The target was an EthD family reductase from Catalinimonas.

Target sequence: MSKVVFIIFRKAGFSHEDCIAELRSDRHISIVSKVKGLNKEILNDVKPNANPNAPDAIGELWFDHDEAMTLAMSSPEMVAANEDASTFLDMEKTYAVMVDEYDNMG

Starting nanobody binder, numbered sequentially along the chain: QVQLVQSGGGLVQAGGSLRLSCAASVRDFSLGVMGWYRQAPGKQRELVADIFLLGETKYADSGKGRFTISRDNAKNTVYLQMNRLKPEDTAVYYCHALLFLKLGKRAWGQGTQVTVSS

The two are predicted to dock like this:
Amino acid sequence: MSKVVFIIFRKAGFSHEDCIAELRSDRHISIVSKVKGLNKEILNDVKPNANPNAPDAIGELWFDHDEAMTLAMSSPEMVAANEDASTFLDMEKTYAVMVDEYDNMG
Amino acid sequence: QVQLVQSGGGLVQAGGSLRLSCAASVRDFSLGVMGWYRQAPGKQRELVADIFLLGETKYADSGKGRFTISRDNAKNTVYLQMNRLKPEDTAVYYCHALLFLKLGKRAWGQGTQVTVSS
Repeated sequence: MSKVVFIIFRKAGFSHEDCIAELRSDRHISIVSKVKGLNKEILNDVKPNANPNAPDAIGELWFDHDEAMTLAMSSPEMVAANEDASTFLDMEKTYAVMVDEYDNMG
Repeated sequence: QVQLVQSGGGLVQAGGSLRLSCAASVRDFSLGVMGWYRQAPGKQRELVADIFLLGETKYADSGKGRFTISRDNAKNTVYLQMNRLKPEDTAVYYCHALLFLKLGKRAWGQGTQVTVSS
């Protein structure tokens, strides 16, 4: 399994709670769900903390393998998801990384 | 850093053809969408054509049927074949690439003038 991880910051004028609500909205979820090859979407609501660099959320999109992930991130459906996200996310601060996962206890 | 280098363009008579090229100077697998916008004097920059990594295309109505976008993924290069050119196609044409890991930020080429005389 492969995943892309989004480090998510809210748009100016949105509260943390409003940003999470937009990310969890039926509108946003229905757009993201159209991304082909998507196995699951996980949203991590970041807890209150003193770190001034902390994001509001960490998103995860999961795929079968790297090729499926690359194609999905390059798809019209992902463009549409990013366009919707631009209405409530700070698109300058928000970014994504592709990661390899190691389960050191499993 | 993605740098887009454009070539092609110039002056052509109405009914003529031009081929635009745009090469990415670095390899970056987040370059899933490449294409062109254009800007005529006094107008907003507008989409001309996009091509996705697997070859799916989108065309603006103004060039549909006359313009063909293609890409060579091995060279990170995109091409725009423009046929049956009209004076209304006169504009500066800008290559772009979407940077998906930076949530769809665009890299832009330097622009190339296309002038179609009647």

All structures and binding effects described here were predicted, and none were measured.

## Trial 1

The binder mutation p.Leu103Val was computed to be unfavorable, and the starting design remained the incumbent. Leu103 in CDR3 had packed against target Phe6, Met91, Thr94 and Tyr95, whereas the variant could not be placed reliably. Shorter, β-branched valine may have fitted this largely hydrophobic site poorly.

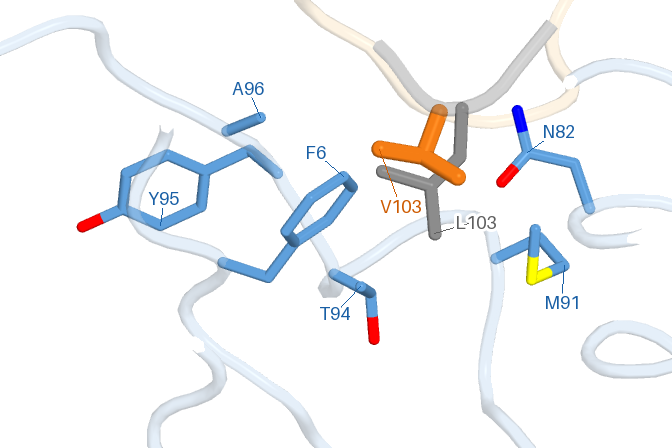
Binder p.Leu103Val near target Phe6, Met91 and Tyr95, with the old side chain gray, the new one orange and target residues blue. Throughout, dashed lines are the polar contacts of just the one model drawn; some don't hold up in repeat predictions, and the text doesn't count them.

## Trial 2

With p.Leu54Asp + p.Leu98Arg + p.Phe100Met, the modelled interface improved, giving a new incumbent. In CDR3, Arg98 packed against target Val79, which leucine had only grazed, and formed a salt bridge with target Glu83. Met100 kept phenylalanine's contact with target Met73 but not Ser74, while Asp54 in CDR2 largely withdrew from target Leu71. The charge pairing plausibly helped, but no mutation was isolated.

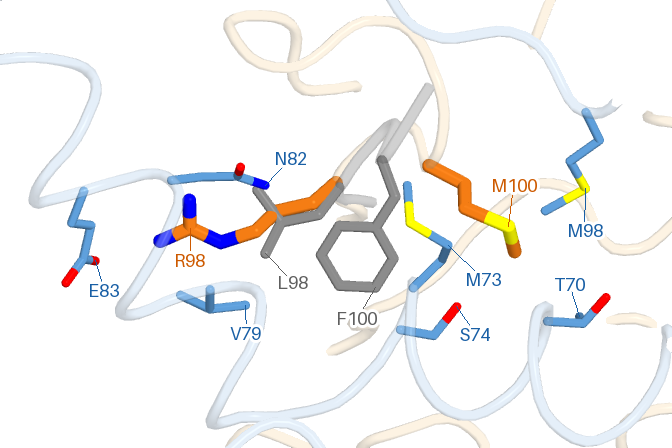
Binder p.Leu98Arg + p.Phe100Met near target Met73, Val79 and Glu83.

## Trial 3

The CDR2 pair p.Phe52Tyr + p.Glu56Ser was predicted to stabilize the complex and was carried forward. Tyr52 preserved the aromatic packing against target Ser75 and Pro76, while Ser56 gave up glutamate's contact with Pro76. In CDR1, Phe29 packed against target Thr70 and Met98, and Val33 against target Ser74. CDR1 may have seated better, though neither mutation could be credited alone.

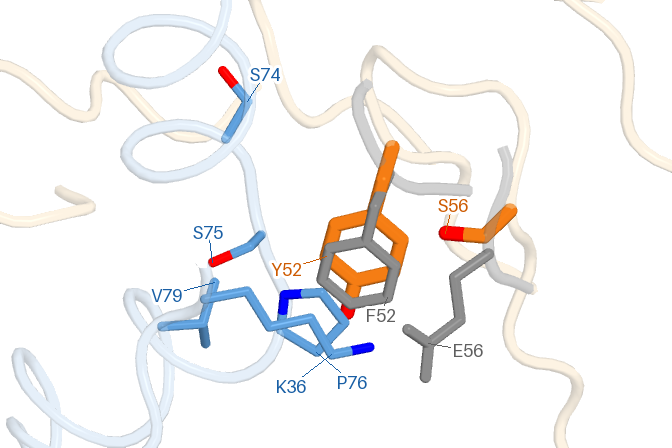
Binder p.Phe52Tyr + p.Glu56Ser near target Ser75 and Pro76.

## Trial 4

The p.Arg98Met + p.Leu103Tyr variant was much less likely to bind, by the model, and was discarded. Met98 in the binder lost arginine's contact with target Val79. Tyr103 left leucine's site around target Phe6, instead contacting target Asn82 and Met73 and hydrogen-bonding to the latter's backbone. The binder shifted and lost its Phe29 and Val33 contacts, suggesting that the ring did not fit the original site.

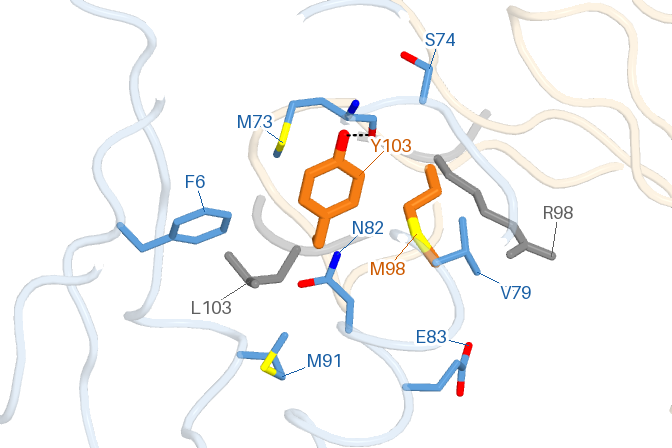
Binder p.Arg98Met + p.Leu103Tyr near target Phe6, Met73 and Val79.

## Trial 5

On its own, p.Leu103Pro was predicted to destabilize the complex, so the incumbent stood. Proline retained contact with target Asn82 and Met91 but lost Phe6, Thr94 and Tyr95, probably because its compact ring lacked leucine's reach. Binder Phe29 and Val33 also disengaged.

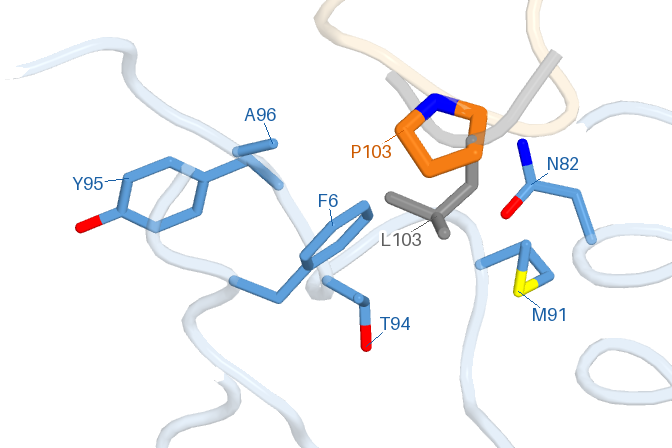
Binder p.Leu103Pro near target Phe6, Asn82 and Met91.

## Trial 6

The combination p.Leu53Phe + p.Leu101Asp + p.Leu103Pro was computed to be strongly unfavorable and was dropped. No dependable binding arrangement emerged. Binder Leu53 had rested on target Thr70, Leu71 and Ser74, while binder Leu101 had formed a backbone hydrogen bond with target Ala96 and packed against Ala96 and Met98. A charge on that nonpolar strand surface was plausibly costly, but the other mutations may also have contributed.

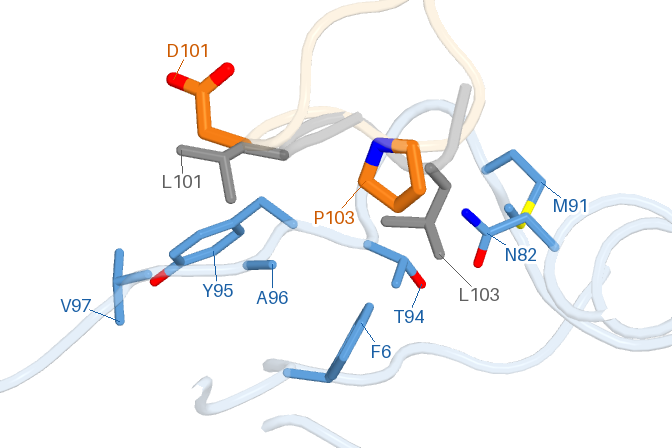
Binder p.Leu101Asp + p.Leu103Pro near target Met91, Tyr95 and Ala96.

## Trial 7

The modelled interface deteriorated sharply with p.Asp54Tyr, which was not kept. Tyrosine packed against target Thr70 and Leu71, where aspartate had only brushed Leu71, but the contacts of binder Phe29 and Val33 disappeared. Extra bulk against this helix may have levered CDR1 away.

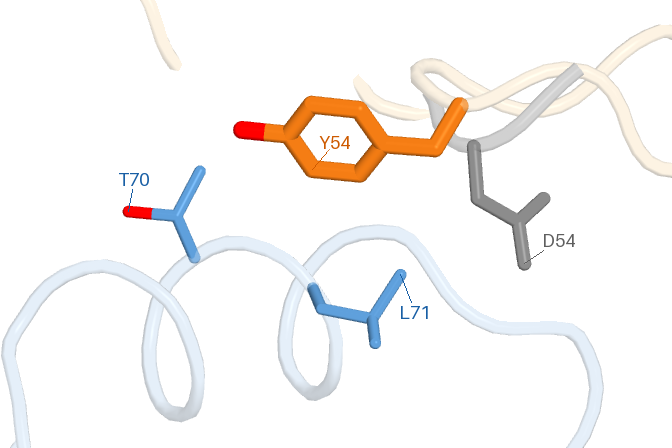
Binder p.Asp54Tyr near target Thr70 and Leu71.

## Trial 8

Together, p.Gly32Tyr + p.Leu103Pro were computed to be favorable and entered the incumbent. The backbone of Tyr32 in CDR1 hydrogen-bonded to target Ser74, which glycine had scarcely contacted. Pro103 packed against only target Met91 and Thr94, but binder Gly104 gained a backbone hydrogen bond with Met91. Binder Leu31 replaced Phe29 against target Met98, and binder Val33 reached target Val79. Because proline alone had been unfavorable in the same background, Tyr32 accounted for the reversal, perhaps by reshaping CDR1.

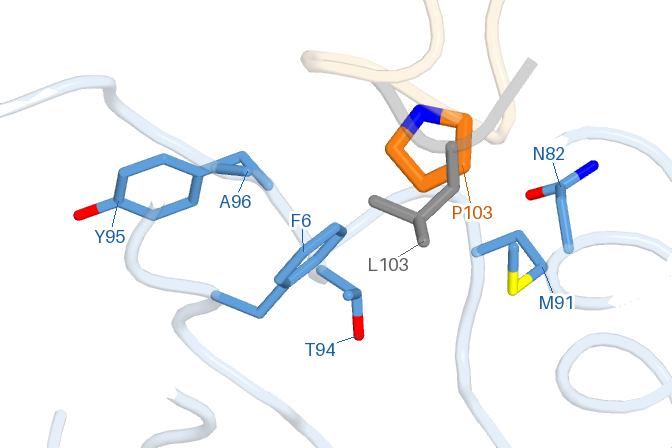
Binder p.Leu103Pro near target Met91 and Thr94.

## Trial 9

The model rated p.Ser30Leu more likely to bind, and it was retained. Serine had lain only loosely near target Thr70 and Ser74, whereas Leu30 hydrogen-bonded to Ser74 through its backbone. With no new side-chain packing evident, leucine may have acted through the conformation of CDR1.

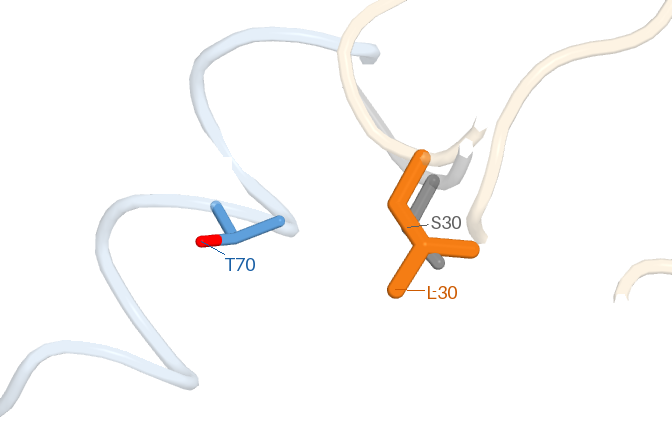
Binder p.Ser30Leu near target Thr70.

## Trial 10

The pair p.Tyr52Phe + p.Arg98Leu was computed to be roughly neutral, leaving the incumbent in place. Phe52 kept target Ser75 and Pro76 and exchanged Val79 for Ser74. Leu98 lost the salt bridge to target Glu83, while binder Met100 gained contact with target Asn82. Neither the tyrosine hydroxyl nor the salt bridge appeared essential, although opposing effects could have cancelled.

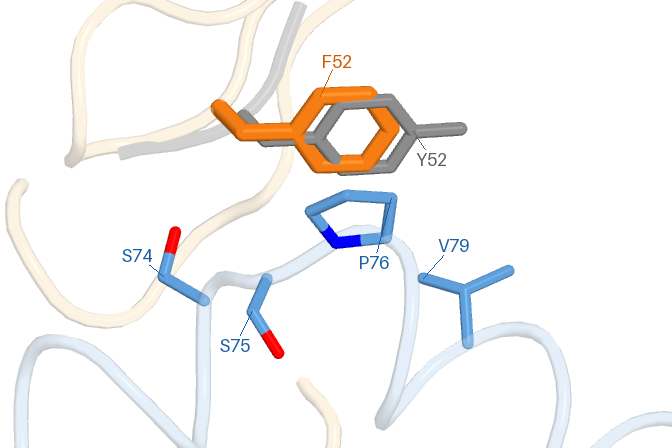
Binder p.Tyr52Phe near target Ser74, Ser75, Pro76 and Val79.

## Trial 11

Introducing p.Val33Thr + p.Tyr52Trp was predicted to destabilize the complex severely, and both were rejected. Binder Val33 and Tyr52 had jointly covered target Ser74, Ser75, Pro76 and Val79, but the variant's placement was uncertain. Added polarity at 33 or added bulk at 52 could have disturbed this shared patch.

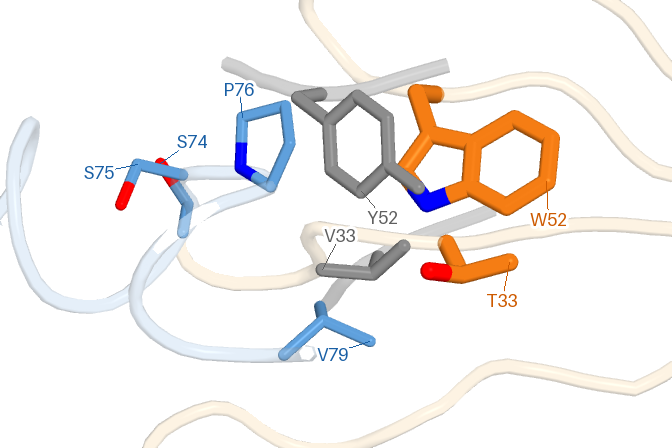
Binder p.Val33Thr + p.Tyr52Trp near target Ser74, Pro76 and Val79.

## Trial 12

Alone, p.Val33Thr made the modelled interface deteriorate markedly and was discarded. Valine's packing against target Ser74 and Val79 faded to marginal contact. Threonine has nearly the same shape, with a hydroxyl replacing a methyl, so polarity was the likely problem. This mutation could have explained the preceding result without any harm from tryptophan.

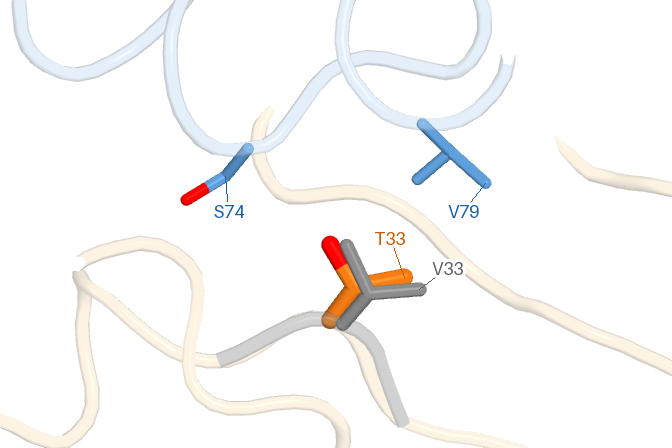
Binder p.Val33Thr near target Ser74 and Val79.

## Trial 13

With p.Leu30Gln, the design was less likely to bind, by the model, and leucine stayed. Gln30 kept the backbone hydrogen bond to target Ser74 and added packing against Thr70, while binder Tyr52 lost target Val79. These changes did not clearly explain the result, although leucine had now outperformed two polar residues here.

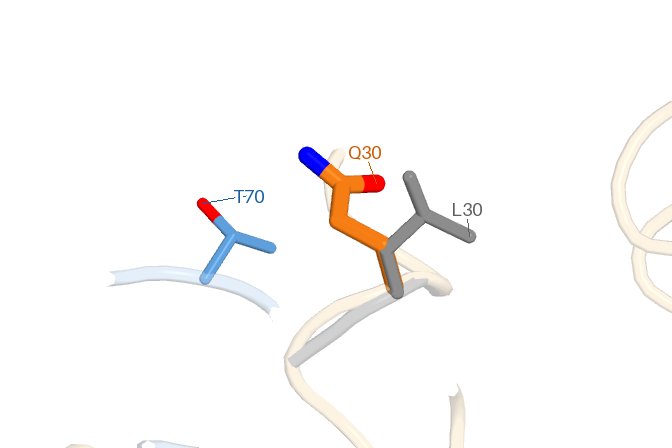
Binder p.Leu30Gln near target Thr70.

## Trial 14

The pair p.Tyr32Arg + p.Leu53Phe was computed to be highly unfavorable and was not adopted. The model found no convincing placement. In the incumbent, Tyr32 lay only loosely against target Ser74, while Leu53 packed against target Thr70, Leu71 and Ser74 and shared a backbone hydrogen bond with Ser74. Phenylalanine may have crowded this helix, but its effect was inseparable from that of arginine.

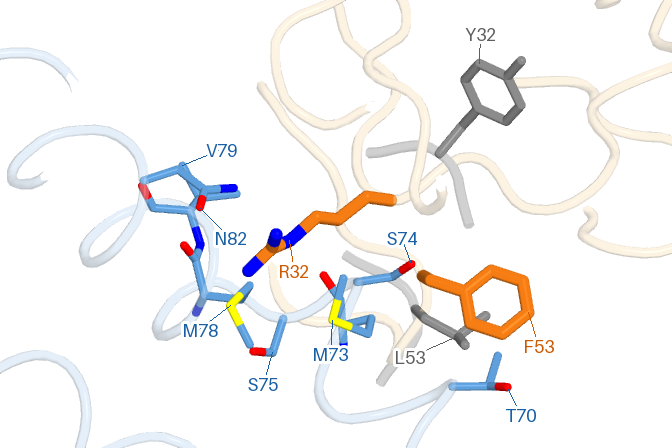
Binder p.Tyr32Arg + p.Leu53Phe, laid onto the earlier design's pose, near target Thr70, Met73 and Ser74.

## Trial 15

A large predicted destabilization of the complex followed p.Val33Asn, so valine was kept. Where valine had packed against target Ser74 and Val79, asparagine left the binder without a reliable position. As with threonine, a polar group seemed poorly suited to this contact.

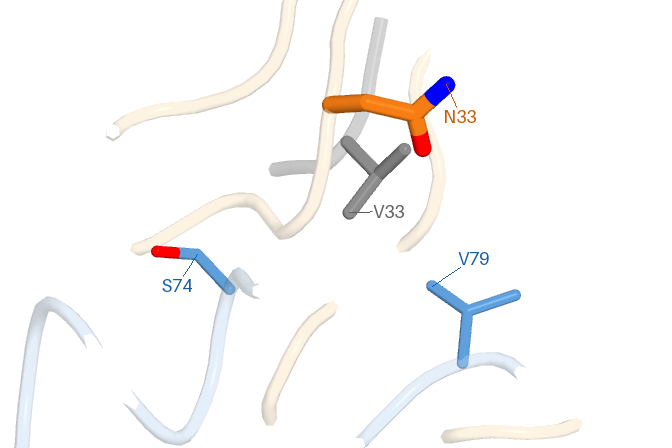
Binder p.Val33Asn near target Ser74 and Val79.

## Trial 16

The modelled interface improved with p.Leu53Gly, which joined the incumbent. Glycine gave up leucine's packing against target Thr70, Leu71 and Ser74 but preserved the backbone hydrogen bond with Ser74. Binder Tyr52 gained target Ser74 and binder Met100 gained target Asn82, although the salt bridge from Arg98 and contacts from Lys102 and Pro103 lapsed. Removing the side chain may have let CDR2 settle closer to the helix.

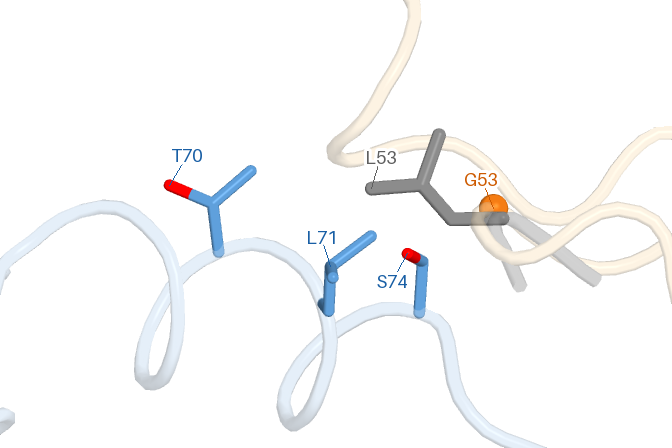
Binder p.Leu53Gly near target Thr70, Leu71 and Ser74.

## Trial 17

By the model, p.Tyr52Gln + p.Arg98Ile made binding far less likely, and the incumbent was unchanged. Gln52 kept only Pro76 of tyrosine's target partners, losing Ser74, Ser75 and Val79. Ile98 made no lasting contact, and binder Leu30 and Val33 released target Ser74. Arginine had been only marginally engaged, so loss of the aromatic ring was the likelier cause, though it was not isolated.

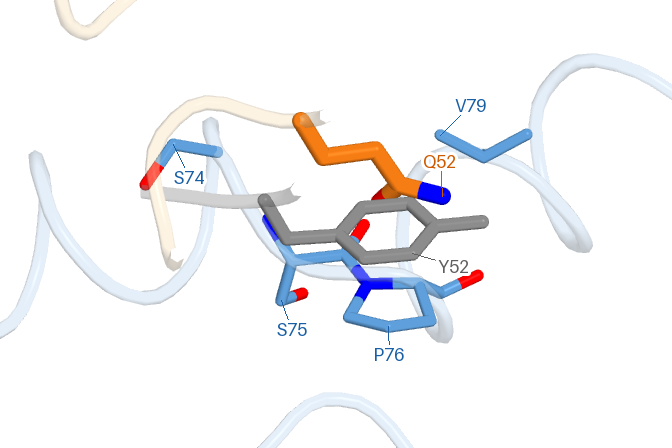
Binder p.Tyr52Gln near target Ser74, Ser75, Pro76 and Val79.

## Trial 18

The mutation p.Val33Gln was computed to be unfavorable and was set aside. Glutamine only skimmed target Ser74, against which valine had packed. Binder Arg98 regained its salt bridge with target Glu83, but binder Asp54 approached the like-charged target Glu77. The result again suggested a nonpolar preference at position 33.

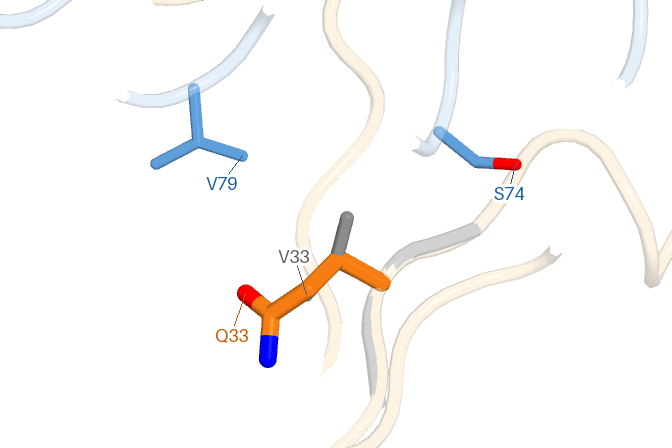
Binder p.Val33Gln near target Ser74 and Val79.

## Trial 19

The model predicted that p.Leu31Pro would destabilize the complex, and it was not carried forward. Leucine had spanned target Thr70 in the helix and Met98 in the strand, whereas proline contacted only Thr70. Its ring was probably too short to bridge the two.

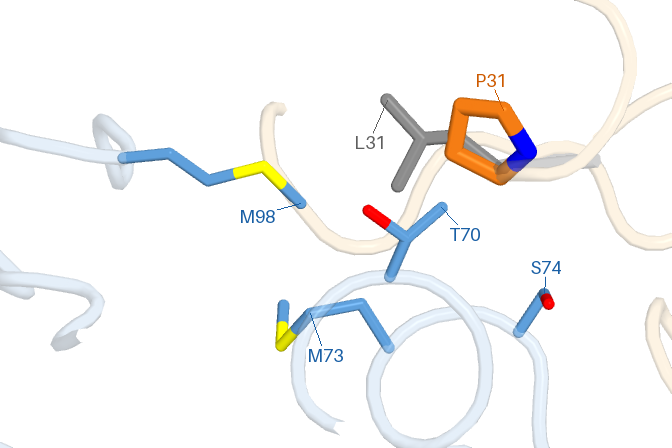
Binder p.Leu31Pro near target Thr70 and Met98.

## Final design and target preferences

The best design came from trial 16 and carried p.Ser30Leu + p.Gly32Tyr + p.Phe52Tyr + p.Leu53Gly + p.Leu54Asp + p.Glu56Ser + p.Leu98Arg + p.Phe100Met + p.Leu103Pro. It was far more likely to bind than the start, by the model, and its interface was predicted with confidence.

Final sequence: QVQLVQSGGGLVQAGGSLRLSCAASVRDFLLYVMGWYRQAPGKQRELVADIYGDGSTKYADSGKGRFTISRDNAKNTVYLQMNRLKPEDTAVYYCHARLMLKPGKRAWGQGTQVTVSS

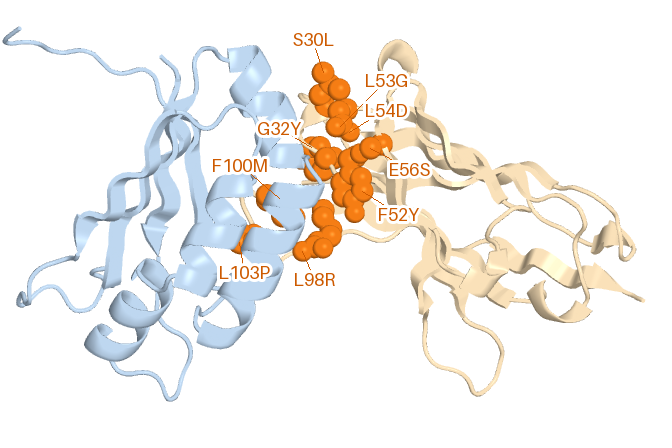
The whole final complex, with the target pale blue, the binder pale orange and side chains that differ from the start as orange spheres.

The predictions favored nonpolar packing anchored by hydrogen bonds from the binder's backbone: Leu30 and Gly53 to target Ser74, Leu101 to target Ala96, and Gly104 to target Met91. Around the target's helical face, they favored valine at binder position 33, an aromatic ring at 52 over target Ser74 to Val79, and no side chain at 53. Leucine was preferred at 30, and also at 31, where it reached target Met98.

In CDR3, the favored design placed flexible, nonpolar Met100 against target Met73, Met78, Val79 and Asn82, and Leu101 against the target strand. Pro103, on target Met91 and Thr94, was favorable only alongside Tyr32. The salt bridge from binder position 98 appeared dispensable.

The predictions argued against polar residues at binder position 33, glutamine at 30, proline at 31, tyrosine at 54 and valine at 103. Phenylalanine at 53, glutamine at 52, arginine at 32, aspartate at 101 and tyrosine at 103 were also suspect, although each was tested only in combination.